# Design review: a minibinder for an Erythrobacter response regulator

The target, a response regulator from Erythrobacter sp. (possibly a single domain): MVAKLLKGCHILIVEDDFYQAQDIRDTLQQAGVEIVGCRATVPDLDEILERSKIDIALLDINLGDTQSFDFARALDAKGIPCVFLTGYDVTVVPNDLNYAKFISKPAEASAVITALHQVHSEAPKASGGGGQQVKS

The starting 84-residue binder: NSREEAERELERLIEQFIERRGGREPSIEMIIPFLVNALWKLRSAGEDPELAEVIEERIEELIEEYEGDTERLREGLEFVRSLN

A model of the two together, with the target as the first chain:
Amino acid sequence: MVAKLLKGCHILIVEDDFYQAQDIRDTLQQAGVEIVGCRATVPDLDEILERSKIDIALLDINLGDTQSFDFARALDAKGIPCVFLTGYDVTVVPNDLNYAKFISKPAEASAVITALHQVHSEAPKASGGGGQQVKS
Amino acid sequence: NSREEAERELERLIEQFIERRGGREPSIEMIIPFLVNALWKLRSAGEDPELAEVIEERIEELIEEYEGDTERLREGLEFVRSLN
């Protein structure tokens, strides 16, 4: 039901908790959305974009011994919005990334999907502009 | 990078996991998620395919020993296999 709000979206998932990634991906696939990548580590963004577009990304802030902020900056430079997951609430999103929505772990797949929908709907593609560049 | 070297590295990973838990032998319900996450990280990074293969085989062995419902565990393994 909630995942149908993202029908036609191309979604990238970077999450190092396998079971949370599996749960989110399975729910989205059942709704017919396109998962362009689902990884435990930040991928090469240009390689993914050669194969598909990315409408929105879901990023865990902490990925083992690294953080996803530099990758989020690369996404922002391409006009791609993101939703952050965090396990510790003490991590502060840098000011240049304050356009992103922030969700505390543990999170239900439905709550994550609702946040993805909110961020995606705030950057409508039909306007022809790069809505992700300006937080709506 | 040999099969034997990968098997030794798997043993080190399991020993480190056990040590972090105070030396207690983990149940299947604890060790499978640990190994699945390790496999997930290796496949995502495109690193050390021999270690990834050995980990995957160990997960399958543990699933066969598990007396509970294995459907979700096998779906998880298929998910990791589809990444790269």

The site spanned a target helix carrying F18, Y19, Q22, D23, R25 and D26, the acidic E15–D17 segment before it, and a neighbouring strand and loop, C38–T41. The binder approached with helices 2 and 4. All structures and effects on binding described here were computed, not measured. Each design was compared with the template, the best design up to that point.

## Target F18 and the C38–T41 segment

The first design was P33R+N37Q, in binder helix 2, where P33 had rested against target Y19 and N37 had hydrogen-bonded to the target F18 backbone. The pair was predicted to boost binding and entered the template. R33 stayed against target Y19 and bonded to it through its own backbone, while Q37 touched target F18 and bonded to the D16 and F18 backbones. Glutamine's longer reach may have helped, but neither substitution was tested alone.

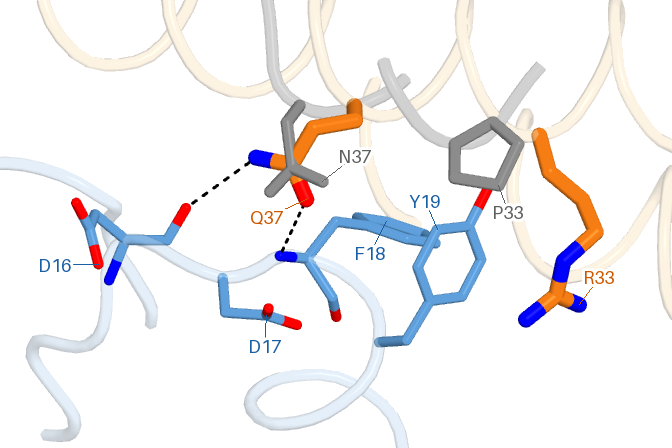
P33R+N37Q beside target D16, F18 and Y19, with old side chains gray, new ones orange and target residues blue. Throughout, dashed lines are the polar contacts of just the one model drawn; the text counts only contacts that most of the models share.

N84D changed the binder's C-terminal residue, whose backbone had bonded to target R39. Predicted binding was essentially unchanged, and the template stood. D84 found no lasting partner, despite a charge complementary to that arginine, and binder Q37 lost its packing against target F18.

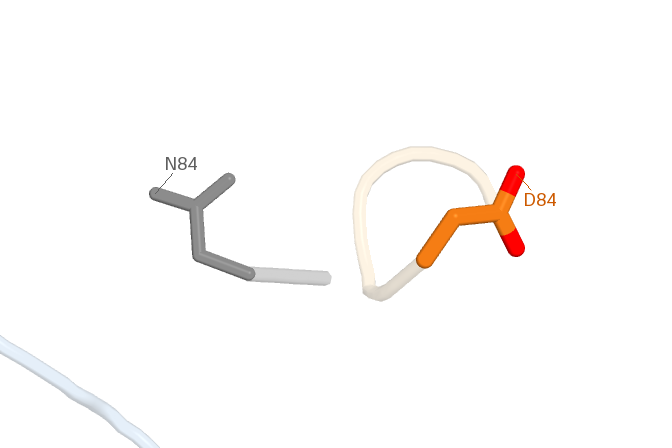
N84D, with the old binder overlaid on the new pose and no target residue close enough to draw.

F79S replaced a helix 4 ring that had nestled among target F18, Q22, R25 and C38. It was predicted to diminish binding. Serine still touched F18 and hydrogen-bonded to R25, but this apparently could not replace the ring's broad nonpolar surface.

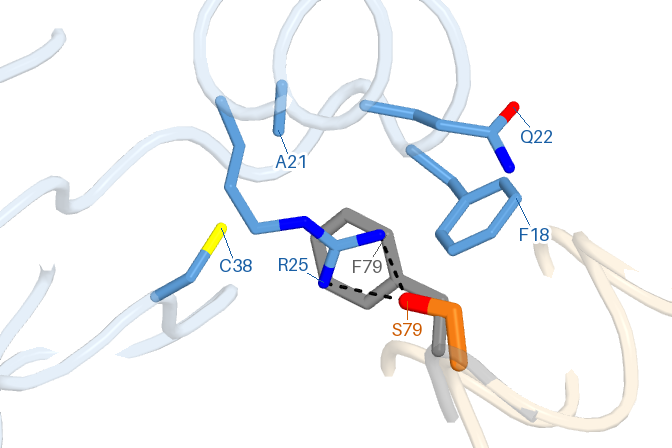
F79S among target F18, Q22, R25 and C38.

S44A removed a hydroxyl from helix 2. S44 had touched target A40 and bonded to its backbone, while its own backbone bonded to target T41. The substitution was predicted to diminish binding greatly, and no reliable binding arrangement emerged. The hydroxyl's hydrogen bond was probably an important anchor.

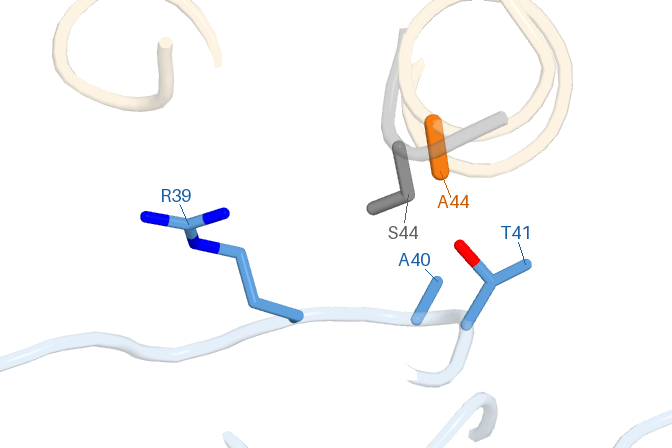
S44A beside target R39, A40 and T41.

S44T added a methyl group to the same serine facing target A40 and T41. Predicted binding was again sharply diminished, with the binder's placement uncertain. A hydroxyl alone was apparently insufficient; threonine's branch may have crowded the loop or misdirected the bond.

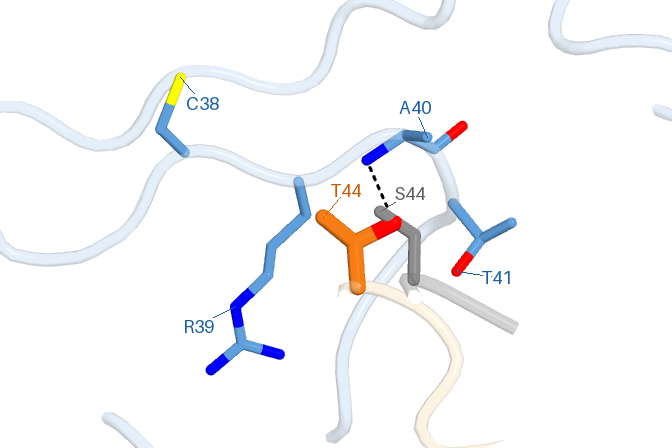
S44T beside target C38, R39, A40 and T41.

W40Y exchanged aromatic residues in helix 2. The tryptophan had bonded to the target E15 backbone and lain against target F18, C38, R39 and A40. Tyrosine was predicted to boost binding and was carried forward. It kept the E15 bond, added bonds to the target R39 and A40 backbones, and traded contact with C38 for D16. Its hydroxyl can both donate and accept hydrogen bonds, which likely suited this backbone-lined pocket.

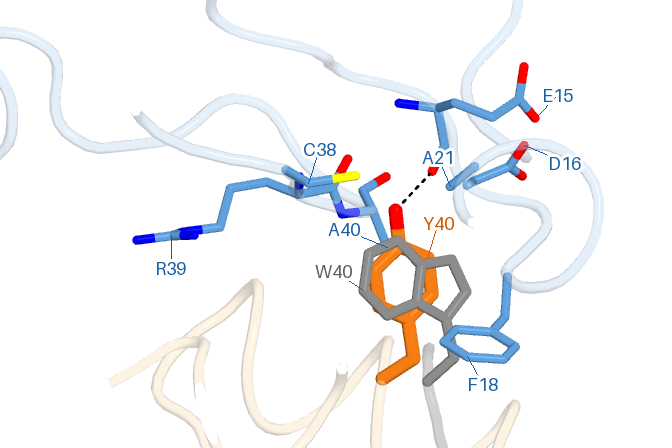
W40Y among target E15, D16, F18, C38, R39 and A40.

## Outlying helix 1 and the target helix

E5A altered a residue in binder helix 1 that had no persistent target contact. Predicted binding stayed about level, and E5 was retained. Alanine made no lasting contact either, consistent with a position outside the interface.

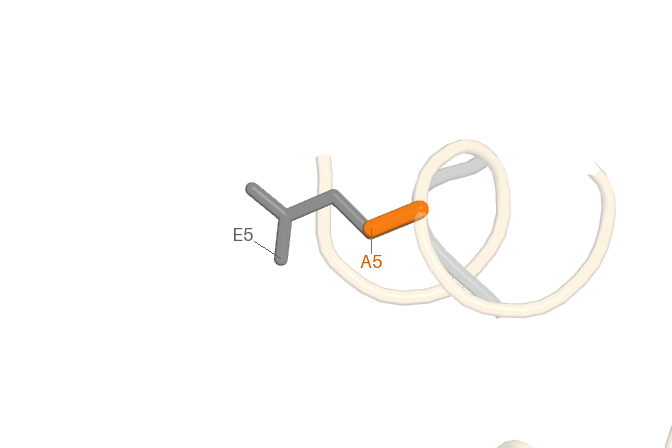
E5A, with the old binder overlaid on the new pose and no target residue within drawing range.

F79N put an amide in place of the ring lying against target F18, Q22, R25 and C38. This was predicted to diminish binding severely, and the complex could not be modelled with confidence. Together with F79S, it suggested that small polar groups served this patch poorly.

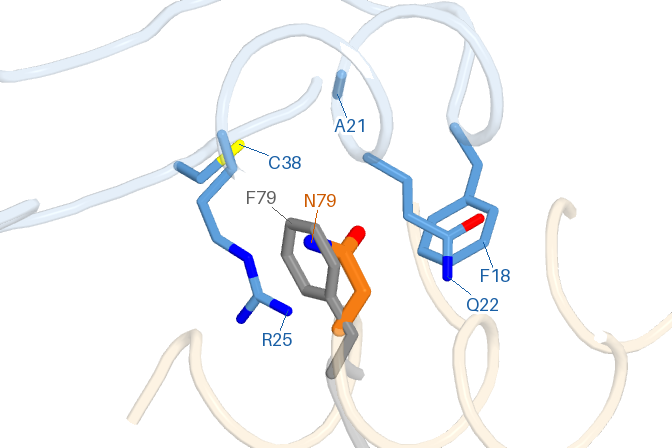
F79N overlaid on the earlier pose, near target F18, Q22, R25 and C38.

Q37L replaced the glutamine that had touched target F18 and bonded to the D16 and F18 backbones. Leucine was predicted to diminish binding greatly, leaving no dependable pose. Its side chain is similar in size but cannot hydrogen-bond, the likely cause.

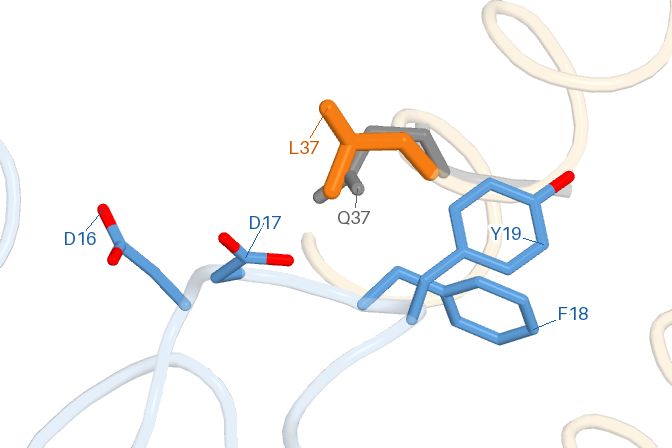
Q37L beside target D16, D17, F18 and Y19.

R33Q+Q37H changed both the arginine against target Y19 and the glutamine bridging target D16 and F18. The combination was predicted to diminish binding strongly. Q33 touched and bonded to Y19, while H37 lay against F18 and Y19 without the backbone bonds. Elsewhere, binder Y40 lost its bond to target A40 and binder R72 lost contacts with target Q22 and D23, although binder S82 and L83 gained target R25 and C38, respectively. The missing bonds at 37 echoed Q37L, but either substitution could have contributed.

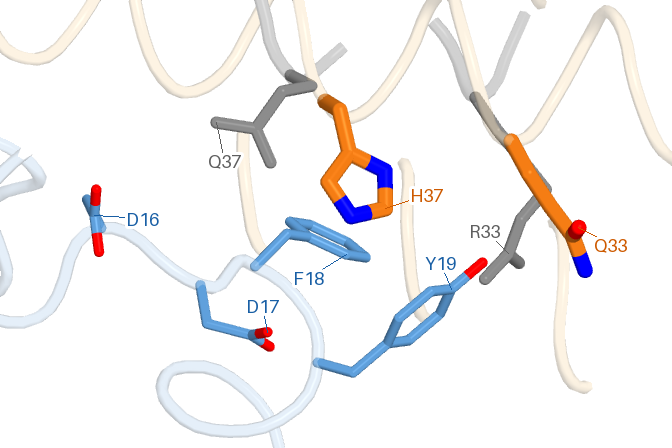
R33Q+Q37H beside target D16, D17, F18 and Y19.

R72K kept the positive charge in helix 4, where arginine had touched and bonded to target Q22 and formed salt bridges with D23 and D26. Lysine was predicted to diminish binding. It only grazed Q22, suggesting that spanning the aspartates took arginine's reach and broad guanidinium group.

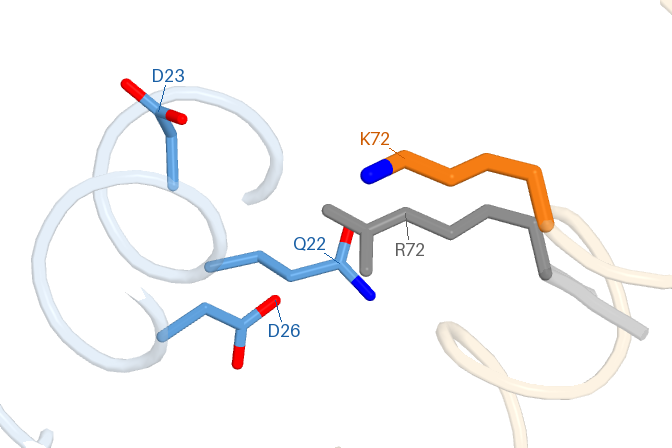
R72K opposite target Q22, D23 and D26.

## The rim, from target R39 to Y19

N84F placed a ring at the binder's C-terminus, where asparagine had only brushed target R39 in this template. It was predicted to boost binding greatly and joined the template. F84 lay against R39, and binder Y40 and L83 both gained contact with target C38. Aromatic rings pack well against arginine, and this one may have steadied its neighbours along the strand.

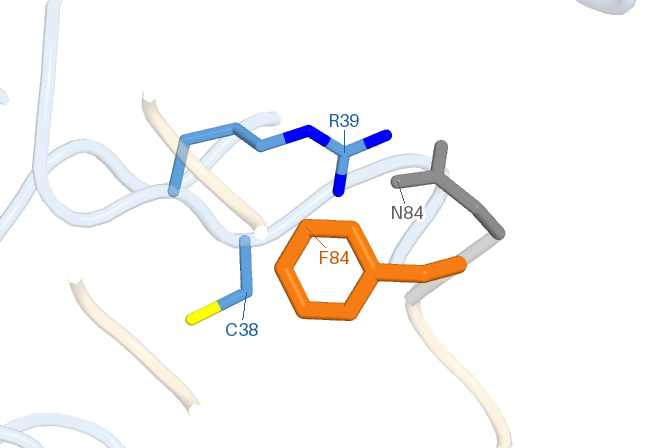
N84F beside target C38 and R39.

S44D introduced a charge where serine had touched target R39 and A40 and bonded to A40 and T41. The design was predicted to diminish binding, even though D44 formed a salt bridge with R39 and hydrogen bonds to A40 and T41. Binder V36 gained target Y19, but binder Y40 lost packing against target C38 and R39, and binder L83 lost its bond to R39. Accommodating aspartate may have cost the neighbours more than it returned.

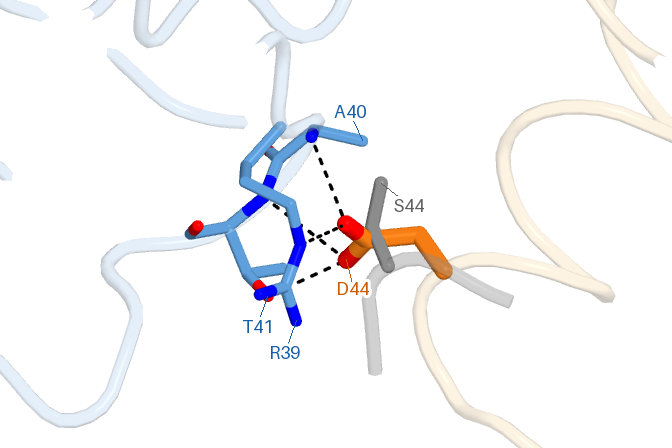
S44D beside target R39, A40 and T41.

E75R+L83K added positive charge to helix 4. E75 had skimmed target Q22, while L83 had touched target C38 and bonded through its backbone to R39. The pair was predicted to diminish binding drastically, with no trustworthy placement of the binder. Lost leucine packing or repulsion from target R25 and R39 were plausible causes, but the two substitutions were not separated.

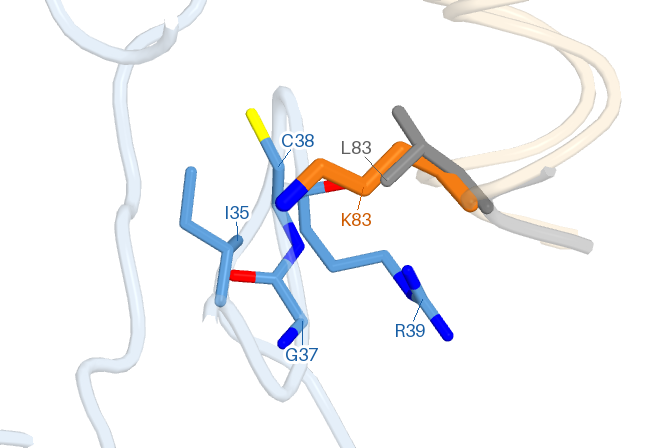
L83K overlaid on the earlier pose, near target I35, G37, C38 and R39.

R72I replaced the arginine that had touched target Q22 and paired with D23 and D26, while sitting near the like-charged target R25. Isoleucine was predicted to diminish binding. It made no sustained contact, so the salt bridges had probably outweighed any repulsion.

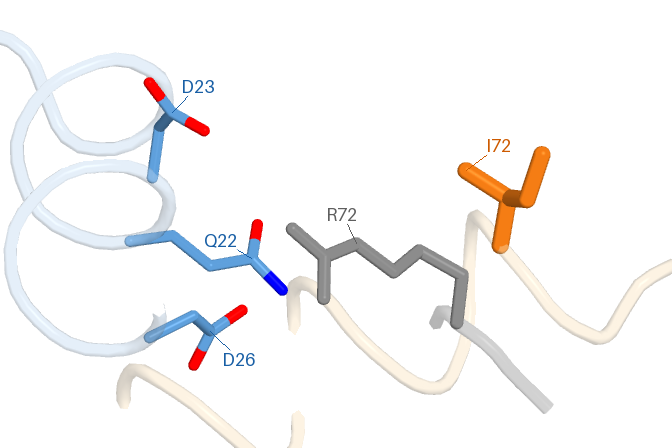
R72I opposite target Q22, D23 and D26.

F84V swapped the ring against target R39 for a small branched side chain. Predicted binding was greatly diminished. The V84 backbone bonded to R39, but binder L83 lost its own bond there, and both L83 and Y40 parted from target C38. Nonpolar character without a broad face seemed inadequate.

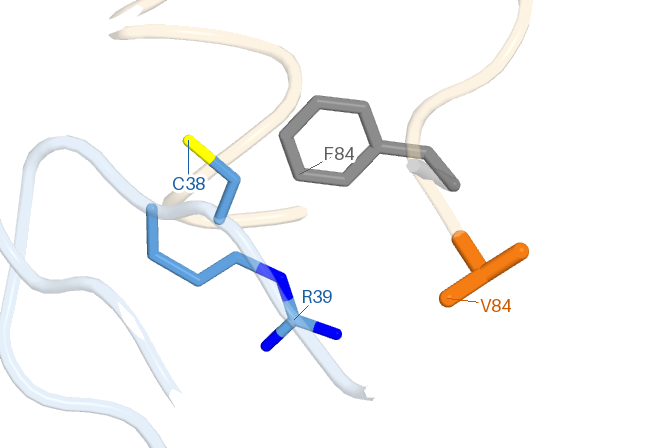
F84V beside target C38 and R39.

F84Y added a hydroxyl to that same ring on target R39. It was predicted to diminish binding. Y84 made only glancing contact with target C38 and R39, and binder L83 lost its bond to R39, while binder V36 gained target Y19. The hydroxyl may have kept the ring from settling as phenylalanine had.

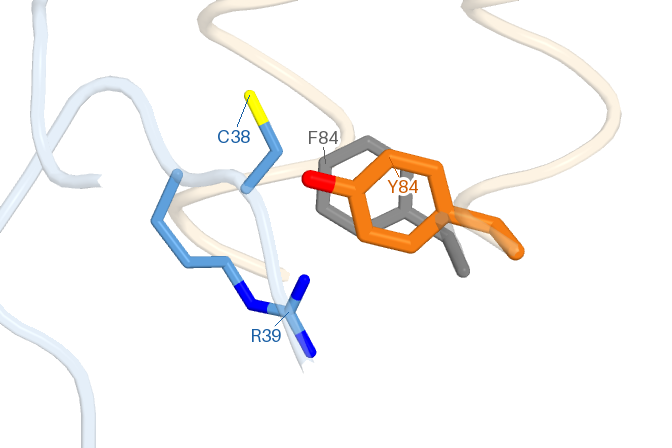
F84Y beside target C38 and R39.

V80A+L83P altered the end of helix 4, where V80 had touched target F18 and L83 had engaged target C38 and R39. Together they were predicted to diminish binding sharply. A80 still reached F18, but P83 scarcely met the strand. Binder S44 and F84 gained backbone bonds to that strand, yet F84 came off target R39, Y40 off target C38, and R72 lost its bridge to target D23. Proline may have distorted the helix end, though the smaller alanine could also have mattered.

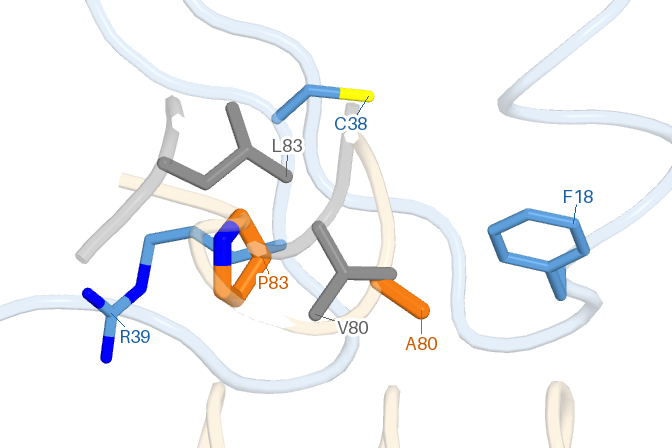
V80A+L83P near target F18, C38 and R39.

R33W put a bulky ring where arginine had lain against target Y19 and bonded to it through the binder backbone. Tryptophan was predicted to diminish binding greatly. It touched target F18 and Y19, and binder Y40 and F79 gained target A21, but the Y19 bond vanished and binder R72 lost target Q22 and D23. The ring may have shifted the whole binder at the expense of polar contacts.

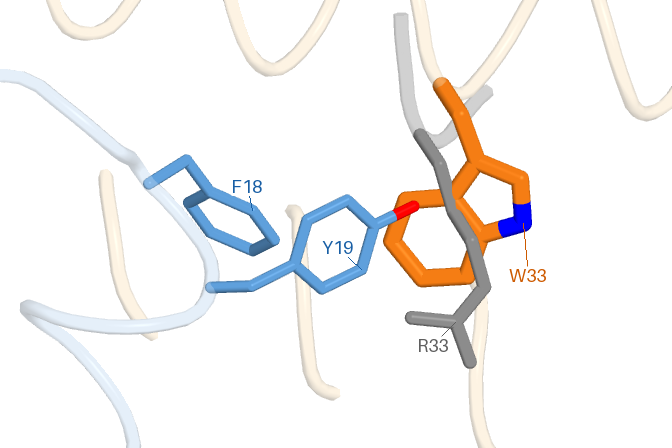
R33W beside target F18 and Y19.

## The whole interface

The best design carried P33R+N37Q+W40Y+N84F. These substitutions were predicted to boost binding greatly over the start, and the interface was modelled with confidence.

Its sequence: NSREEAERELERLIEQFIERRGGREPSIEMIIRFLVQALYKLRSAGEDPELAEVIEERIEELIEEYEGDTERLREGLEFVRSLF

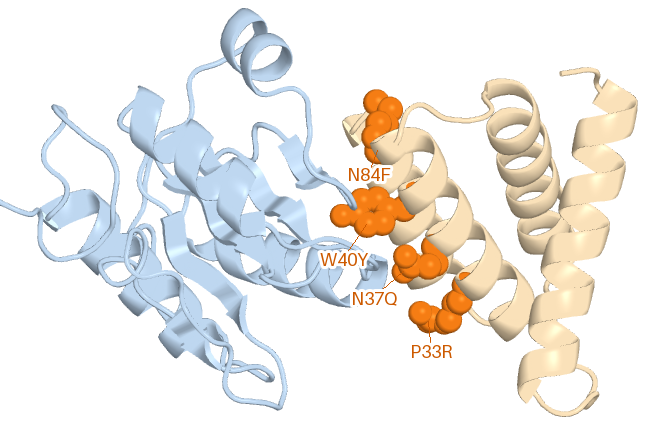
The final complex, with the target pale blue, the binder pale orange and the side chains of P33R+N37Q+W40Y+N84F as orange spheres.

The predictions favored a helix 2 that hydrogen-bonded to the target's backbone: glutamine at 37 for target D16 and F18, tyrosine at 40 for target E15, R39 and A40, and a small, unbranched serine at 44 for target A40. Binder V36, F79 and V80 supplied nonpolar packing around target F18. At the edges, the preferred residues were arginine at 72 for target D23 and D26, and phenylalanine at 84 against target R39. Binder R33 on target Y19 and L83 on target C38 completed the interface, although L83 was only ever changed alongside another residue.

The predictions disfavored small polar residues at 79, leucine at 37, tryptophan at 33, and every replacement tried for S44 or R72. Even conservative changes such as S44T, R72K and F84Y were costly, and new local contacts did not pay when established ones were lost elsewhere.